Researcher: The target is a cupin domain-containing protein from unclassified Lentisphaerota, possibly just one domain of it: MIKLAGTYELETRKNMKSGPGEVTLEKFFVKEDFGGGQRVRVCSKLILPPGSGIGLHAHEGEDEVYIVTKGRGKVNDNGTIAEITVGDTVLTGKGNSHAVECVGDETLEIIALVVTY

The starting design is a 94-residue minibinder: QTLKELIDEVNELFYRFKKQLEYVPSENKEYFKEQFNELESIFDNYIDYYYDEYEGGSDAAAAAEAEEEEAILYEFAQYMLEELKELMEELLQQ

Modelled complex:
Amino acid sequence: MIKLAGTYELETRKNMKSGPGEVTLEKFFVKEDFGGGQRVRVCSKLILPPGSGIGLHAHEGEDEVYIVTKGRGKVNDNGTIAEITVGDTVLTGKGNSHAVECVGDETLEIIALVVTY
Amino acid sequence: QTLKELIDEVNELFYRFKKQLEYVPSENKEYFKEQFNELESIFDNYIDYYYDEYEGGSDAAAAAEAEEEEAILYEFAQYMLEELKELMEELLQQ
Repeated sequence: MIKLAGTYELETRKNMKSGPGEVTLEKFFVKEDFGGGQRVRVCSKLILPPGSGIGLHAHEGEDEVYIVTKGRGKVNDNGTIAEITVGDTVLTGKGNSHAVECVGDETLEIIALVVTY
Repeated sequence: QTLKELIDEVNELFYRFKKQLEYVPSENKEYFKEQFNELESIFDNYIDYYYDEYEGGSDAAAAAEAEEEEAILYEFAQYMLEELKELMEELLQQ
């Protein structure tokens, strides 16, 4: 299955996970697109403009991978706080929590992959 | 008001409540944090269902079943909004 850039469904969430501002998900694939047990729940680009973030939340029975592709962010990964930039990755699962917010004047873009156990 | 607009309203009120908690006196803060966390956990499960199953994955449901499901989702979001508004009013009276 090949999907072309610019054809993806966009989904905007206001105050995602009790976070500030609005986050847009550019949905690359949906759960139904996957084979097996359809264990990939999210395969999207997260678009966080300046002033936006995703609030602290837990991942139970699943893992989430962040891959930063544009801009800078501040992540709280289960109590570890760090700035992240292009090329950095975050893996959160096993009941751990994370949050992320855009830092600076450039939009933060993250590829997010959520895989259920 | 659409279901999406109602969901956005509930999410905004959760955010405002979280910000308002920062100003609650320490003697009352734990009570409101516990109530907030309970409501947020329930609504997070609802949000996951709404985006992943109802909007993102369900395309095989009959029209009548889709209308009934939307009504149930709307009623639950209204319930969450009412509960959260009541809790916010209680918090502001402290």

Where do they meet?

Modeller: All structures and binding effects here come from computation, not measurement. The site centres on target strand residues E11 to K14 and the loop from N15 to P20. On binder helix 1, K4 hydrogen-bonds to the backbone of target T12, D8 and E12 meet target K14, and Y15 lies against the loop. On helix 2, E40 hydrogen-bonds to target S18, Y51 rests on target E11 and R13, and D48, D52 and E53 form salt bridges with target K17, R41 and K31, respectively. Binder E55 sits near the similarly charged target E11.

Researcher: Does the N11L/F14T/Y15A variant hold the target more tightly?

Modeller: Seemingly not; its predicted grip loosens greatly, and no reliable bound arrangement emerges. Alanine removes the ring that covered target N15, S18, G19 and P20, while binder N11 and F14 had made only light contact. Losing the ring is a plausible cause, but this step cannot apportion blame.

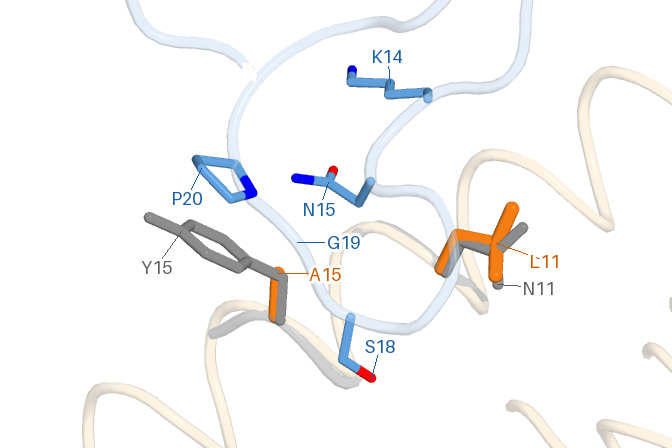
Y15A and N11L laid onto the earlier pose, with old side chains gray, new ones orange, and target K14, N15, S18, G19 and P20 blue. These views use one predicted model apiece and draw its polar contacts as dashes; a bond that most other predictions lack is treated as absent in the text.

Researcher: Briefly, what is the expected effect of D48Q/Y51E?

Modeller: It is expected to diminish binding sharply, leaving the binder's placement uncertain. Glutamine lacks the charge that paired binder D48 with target K17, and glutamate replaces a ring with a negative charge beside target E11. Either could hurt.

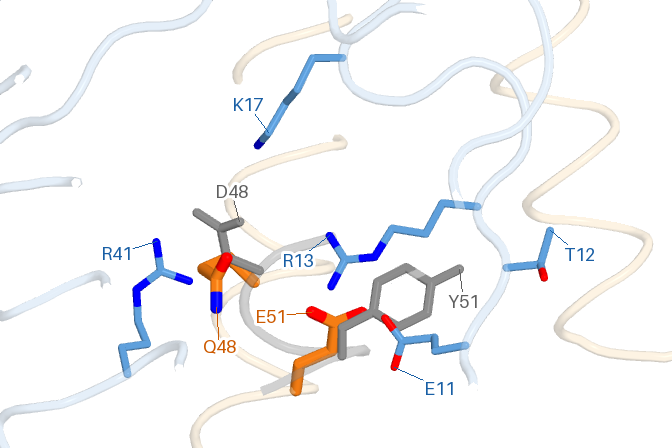
Y51E and D48Q laid onto the earlier pose, near target E11, R13, K17 and R41.

Researcher: With F36Y/E40H/G57F, is binding tightened or loosened?

Modeller: Much loosened, by the look of the prediction, which finds no convincing complex. Binder E40 had hydrogen-bonded to target S18, with F36 nearby, while loop residue G57 grazed target E32. A disrupted hydrogen bond or added bulk might be responsible.

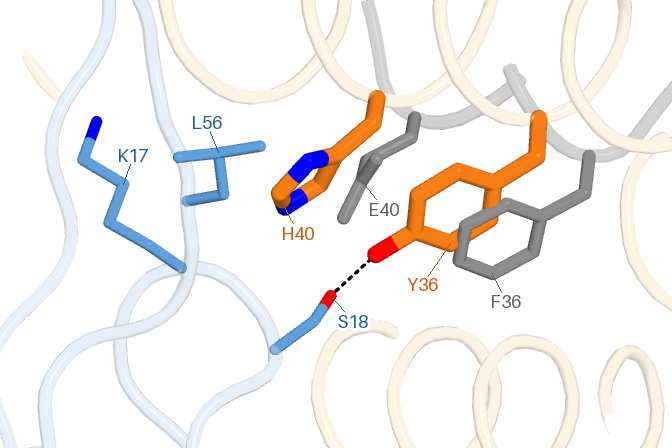
E40H and F36Y beside target K17, S18 and L56.

Researcher: Suppose N11S were introduced. What would happen to binding?

Modeller: It would likely improve, and this becomes the running best. Serine, like asparagine, only brushes target K14 and N15, so the contacts don't explain the gain. Perhaps a smaller side chain lets helix 1 settle more comfortably against the target.

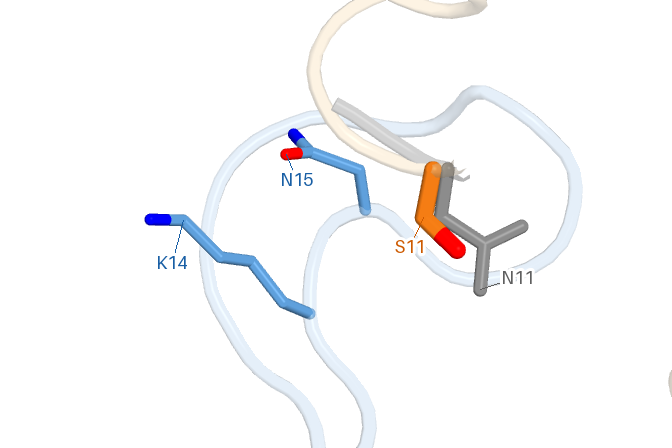
N11S beside target K14 and N15.

Researcher: Can I add A62S without losing binding?

Modeller: Yes, predicted binding holds steady. Neither residue makes lasting contact with the target from this binder loop, so the new hydroxyl has no evident partner there. The substitution is not carried forward.

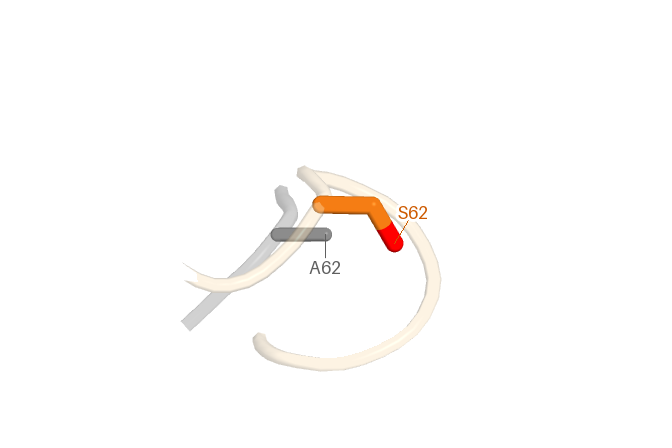
A62S, with no target residue close enough to be drawn.

Researcher: Does D8Q/S11Q/D44I give a tighter hold?

Modeller: Seemingly not; the modelled hold is far weaker, with no dependable pose. Binder D8 lay against target K14 and D44 just reached target K17, so two acids disappear from beside lysines. Position 11 also grows, and these effects can't be separated.

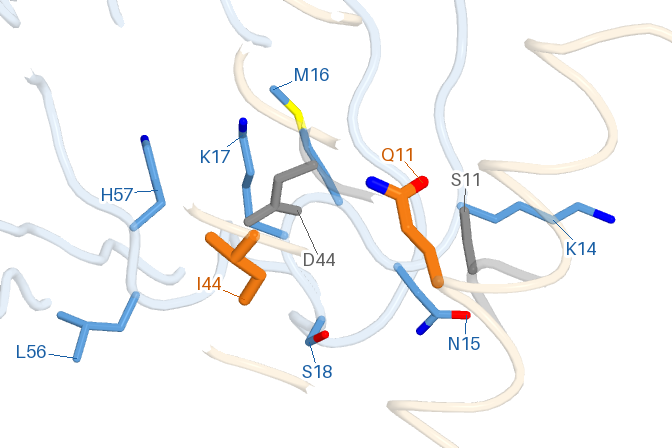
D44I and S11Q with target K14 to S18, L56 and H57.

Researcher: What effect should I expect from K18R?

Modeller: Essentially none is expected. Binder K18 skims target S18, G55 and L56, whereas arginine settles against S18. The charge is preserved, and the shifted contact apparently offers no advantage, so lysine stays.

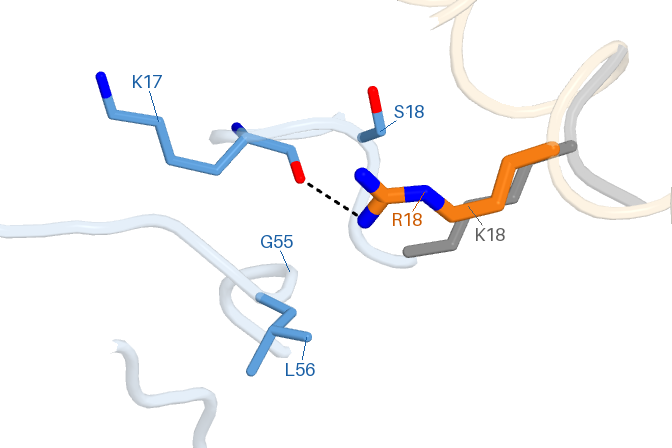
K18R near target K17, S18, G55 and L56.

Researcher: Does Y51Q tighten or loosen binding?

Modeller: It loosens it severely in the prediction, and the binder can no longer be placed with confidence. The tyrosine lay across target E11 and R13. Glutamine can still hydrogen-bond, which suggests that what matters is the broad ring resting on those long side chains.

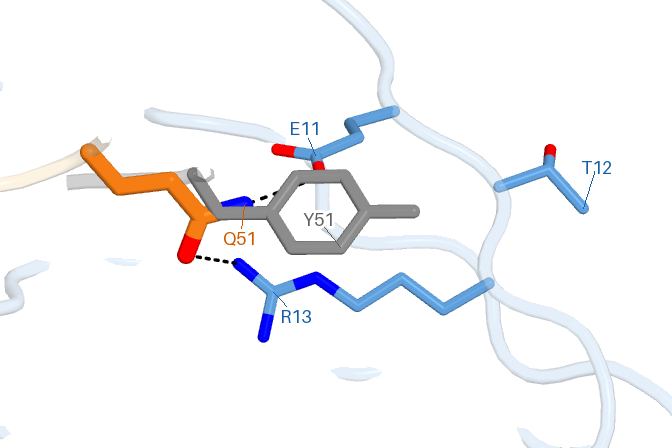
Y51Q beside target E11, T12 and R13.

Researcher: If G56L were introduced, what would happen?

Modeller: Probably little change in computed binding. Glycine in this binder loop lightly touches target K27, V30 and E32, while leucine leans on V30. That hydrophobic contact may be offset by lost backbone freedom. The running best keeps glycine.

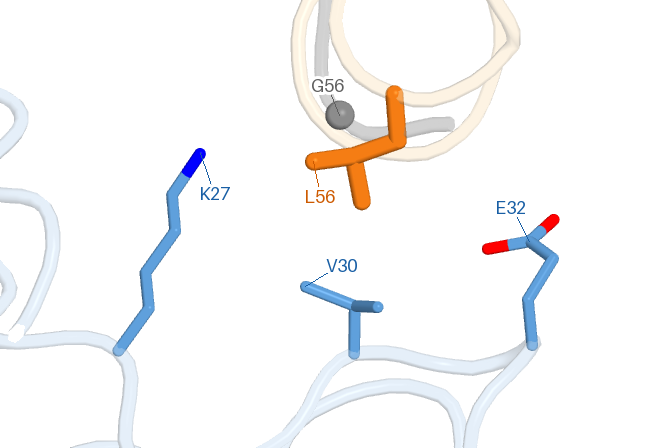
G56L near target K27, V30 and E32.

Researcher: Can I order S11L without worrying about binding?

Modeller: No, predicted binding drops steeply, and no credible complex remains. Serine made only glancing contact with target K14 and N15, but that need not mean there is spare room. With serine ahead of asparagine and leucine far behind, I infer that this spot suits a small polar residue.

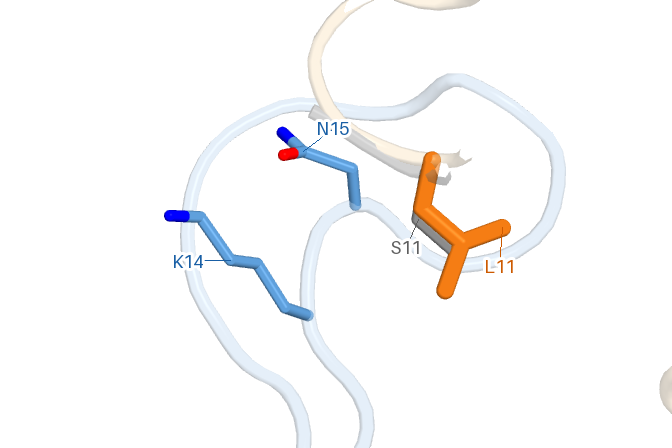
S11L beside target K14 and N15.

Researcher: Does the E12R variant grip more tightly?

Modeller: Seemingly not; its computed grip loosens. Binder E12 lay against target K14 and formed a salt bridge with it. Arginine loses both interactions and merely grazes target N15, as one might expect when a positive charge is placed by a lysine.

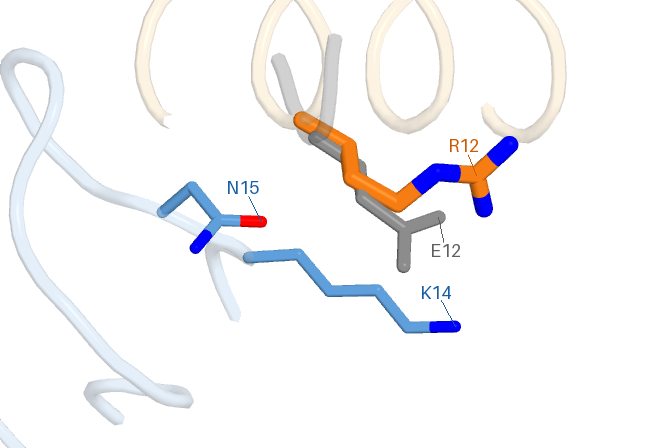
E12R beside target K14 and N15.

Researcher: In short, what should D44N/D59S do?

Modeller: It is expected to enhance binding, and both substitutions join N11S in the running best. Binder N44 keeps a faint contact with target K17 and now brushes H57 too, while loop position 59 has no persistent contact either way. Such small differences don't explain the gain or show which substitution supplies it.

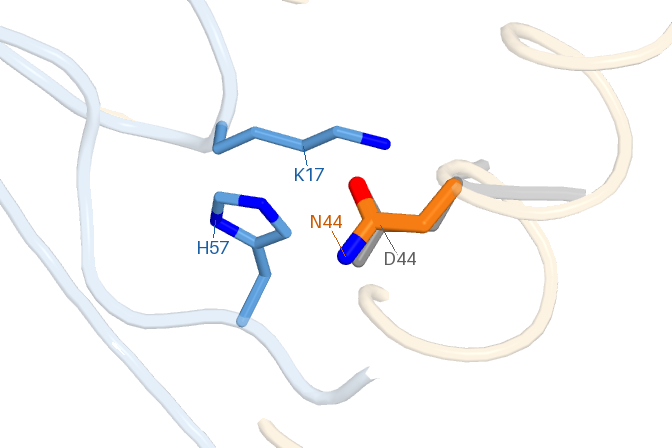
D44N near target K17 and H57.

Researcher: With S11Q/E53N, is binding tighter or looser?

Modeller: Looser, going by the prediction. Binder Q11 rests against target N15 and hydrogen-bonds to its backbone, but N53 gives up the salt bridge to target K31 and hardly reaches it. The cost could lie in that lost pairing or in fitting a larger residue at position 11.

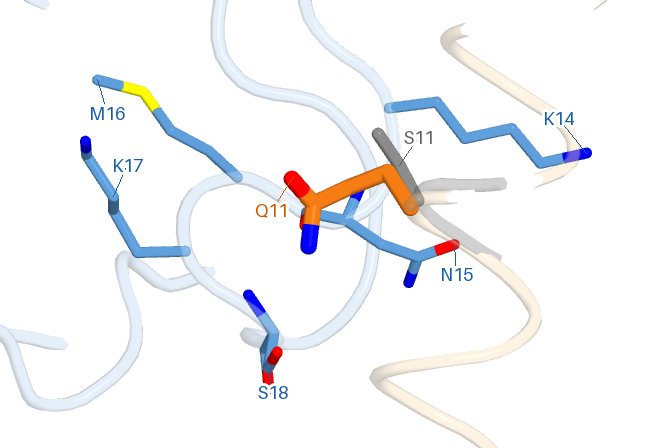
S11Q beside target K14 to S18.

Researcher: Suppose the binder carried Y15H/D52S. How would it fare?

Modeller: Predicted binding would weaken greatly. Histidine still covers target N15, S18, G19 and P20 and adds hydrogen bonds to the backbone of S18 and G19. Serine still touches target R41, with a hydrogen bond replacing the salt bridge. The new bonds apparently cannot make up for the smaller ring, the lost charge, or both.

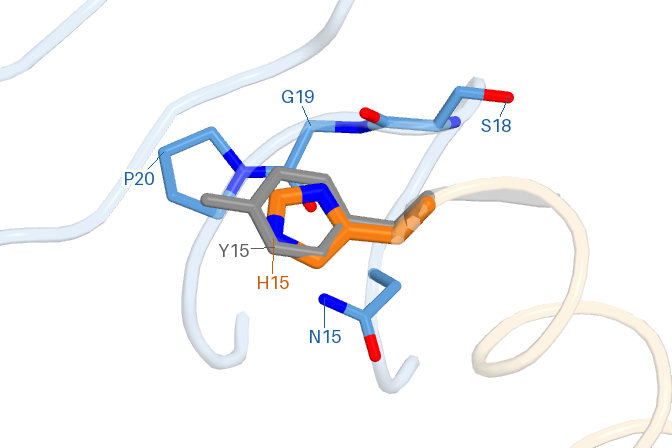
Y15H against target N15, S18, G19 and P20.

Researcher: Could I order Y15K/E53Y and keep binding?

Modeller: No, binding is expected to fall a long way, with no trustworthy pose. A flexible, charged lysine replaces the ring on the target loop, and tyrosine cannot reproduce the salt bridge to target K31. Their separate costs are unknown.

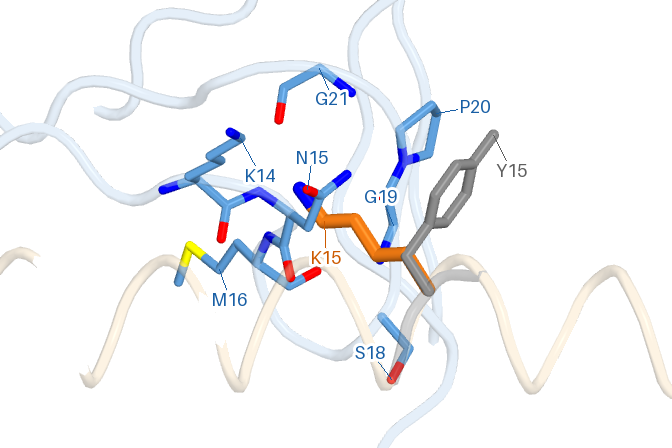
Y15K laid onto the earlier pose, near target residues including N15, S18, G19 and P20.

Researcher: Does D8N/K18Q/S58M hold on more tightly?

Modeller: Seemingly not; the modelled grip slackens. Binder N8 still rests on target K14, Q18 hydrogen-bonds to the backbone of target S18, and M58 loses a faint contact with target E32. Binder E55 also comes close to target E11. That repulsion, or removing the acid beside K14, may outweigh the new bond.

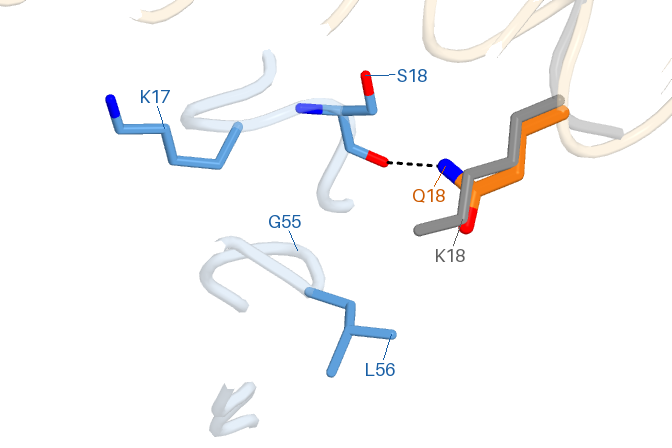
K18Q near target K17, S18, G55 and L56.

Researcher: What is the expected effect of I47V/E53N/Q93A?

Modeller: It is expected to enhance binding, and all three enter the running best. Binder V47 grazes target R13 as isoleucine did, N53 trades the salt bridge with target K31 for a hydrogen bond, and position 93 on helix 3 stays off the interface. Meanwhile, binder N44 settles against target K17, which may help, though no single substitution can be credited.

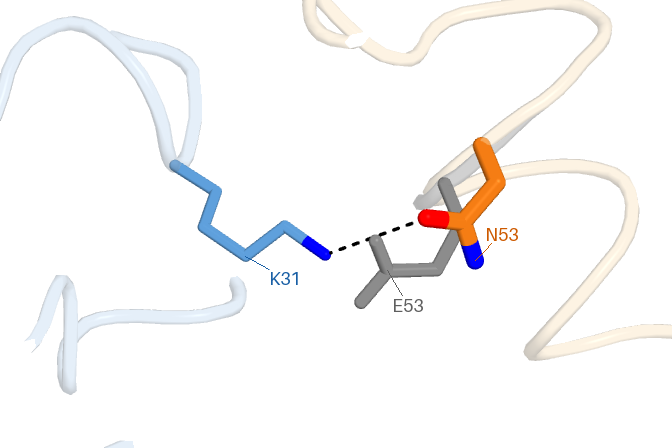
E53N beside target K31.

Researcher: With E27S/Y31E/G56P, is binding tightened or loosened?

Modeller: Seemingly neither, as modelled, so these are not kept. Binder positions 27 and 31 have no lasting target contact before or after. Proline loses the backbone hydrogen bond that G56 makes to target K27 in the running best and just reaches target E9, without evident net cost.

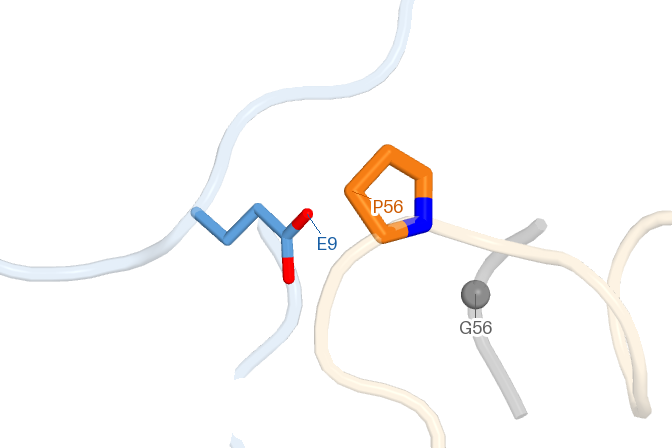
G56P near target E9, with the old binder laid onto the new pose.

Researcher: Which design is best overall?

Modeller: The one carrying N11S/D44N/I47V/E53N/D59S/Q93A, which is predicted to bind far better than the start and has a confidently modelled interface: QTLKELIDEVSELFYRFKKQLEYVPSENKEYFKEQFNELESIFNNYVDYYYDNYEGGSSAAAAAEAEEEEAILYEFAQYMLEELKELMEELLAQ

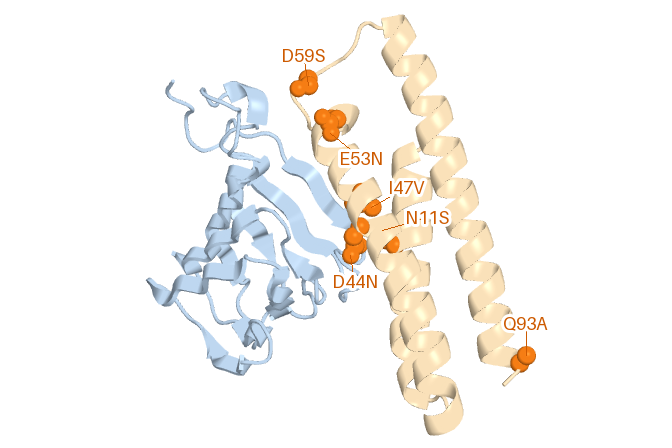
The final complex, with the target pale blue, the binder pale orange and side chains that differ from the start as orange spheres.

Researcher: So what does this target want from a binder?

Modeller: The predictions favor aromatic rings on its strand and loop, with acids facing its basic residues. Single substitutions support binder Y51 on target E11 and R13, an acid at binder position 12 for target K14, and a small serine at binder position 11. Binder Y15 on the target loop and D48 and D52 by target K17 and R41 also look worth keeping, though they changed only in combinations.

Around these, the best design retains binder K4, D8 and E40 against target T12, K14 and S18. Not every target lysine needs another acid, since neutral asparagines at binder positions 44 and 53 serve beside K17 and K31.

The predictions argue against leucine at binder position 11, a positive charge at 12, and giving up the tyrosine at 51 or, less certainly, at 15. They also caution against trusting an extra contact alone: closer packing from binder positions 18 and 56 brings no predicted gain.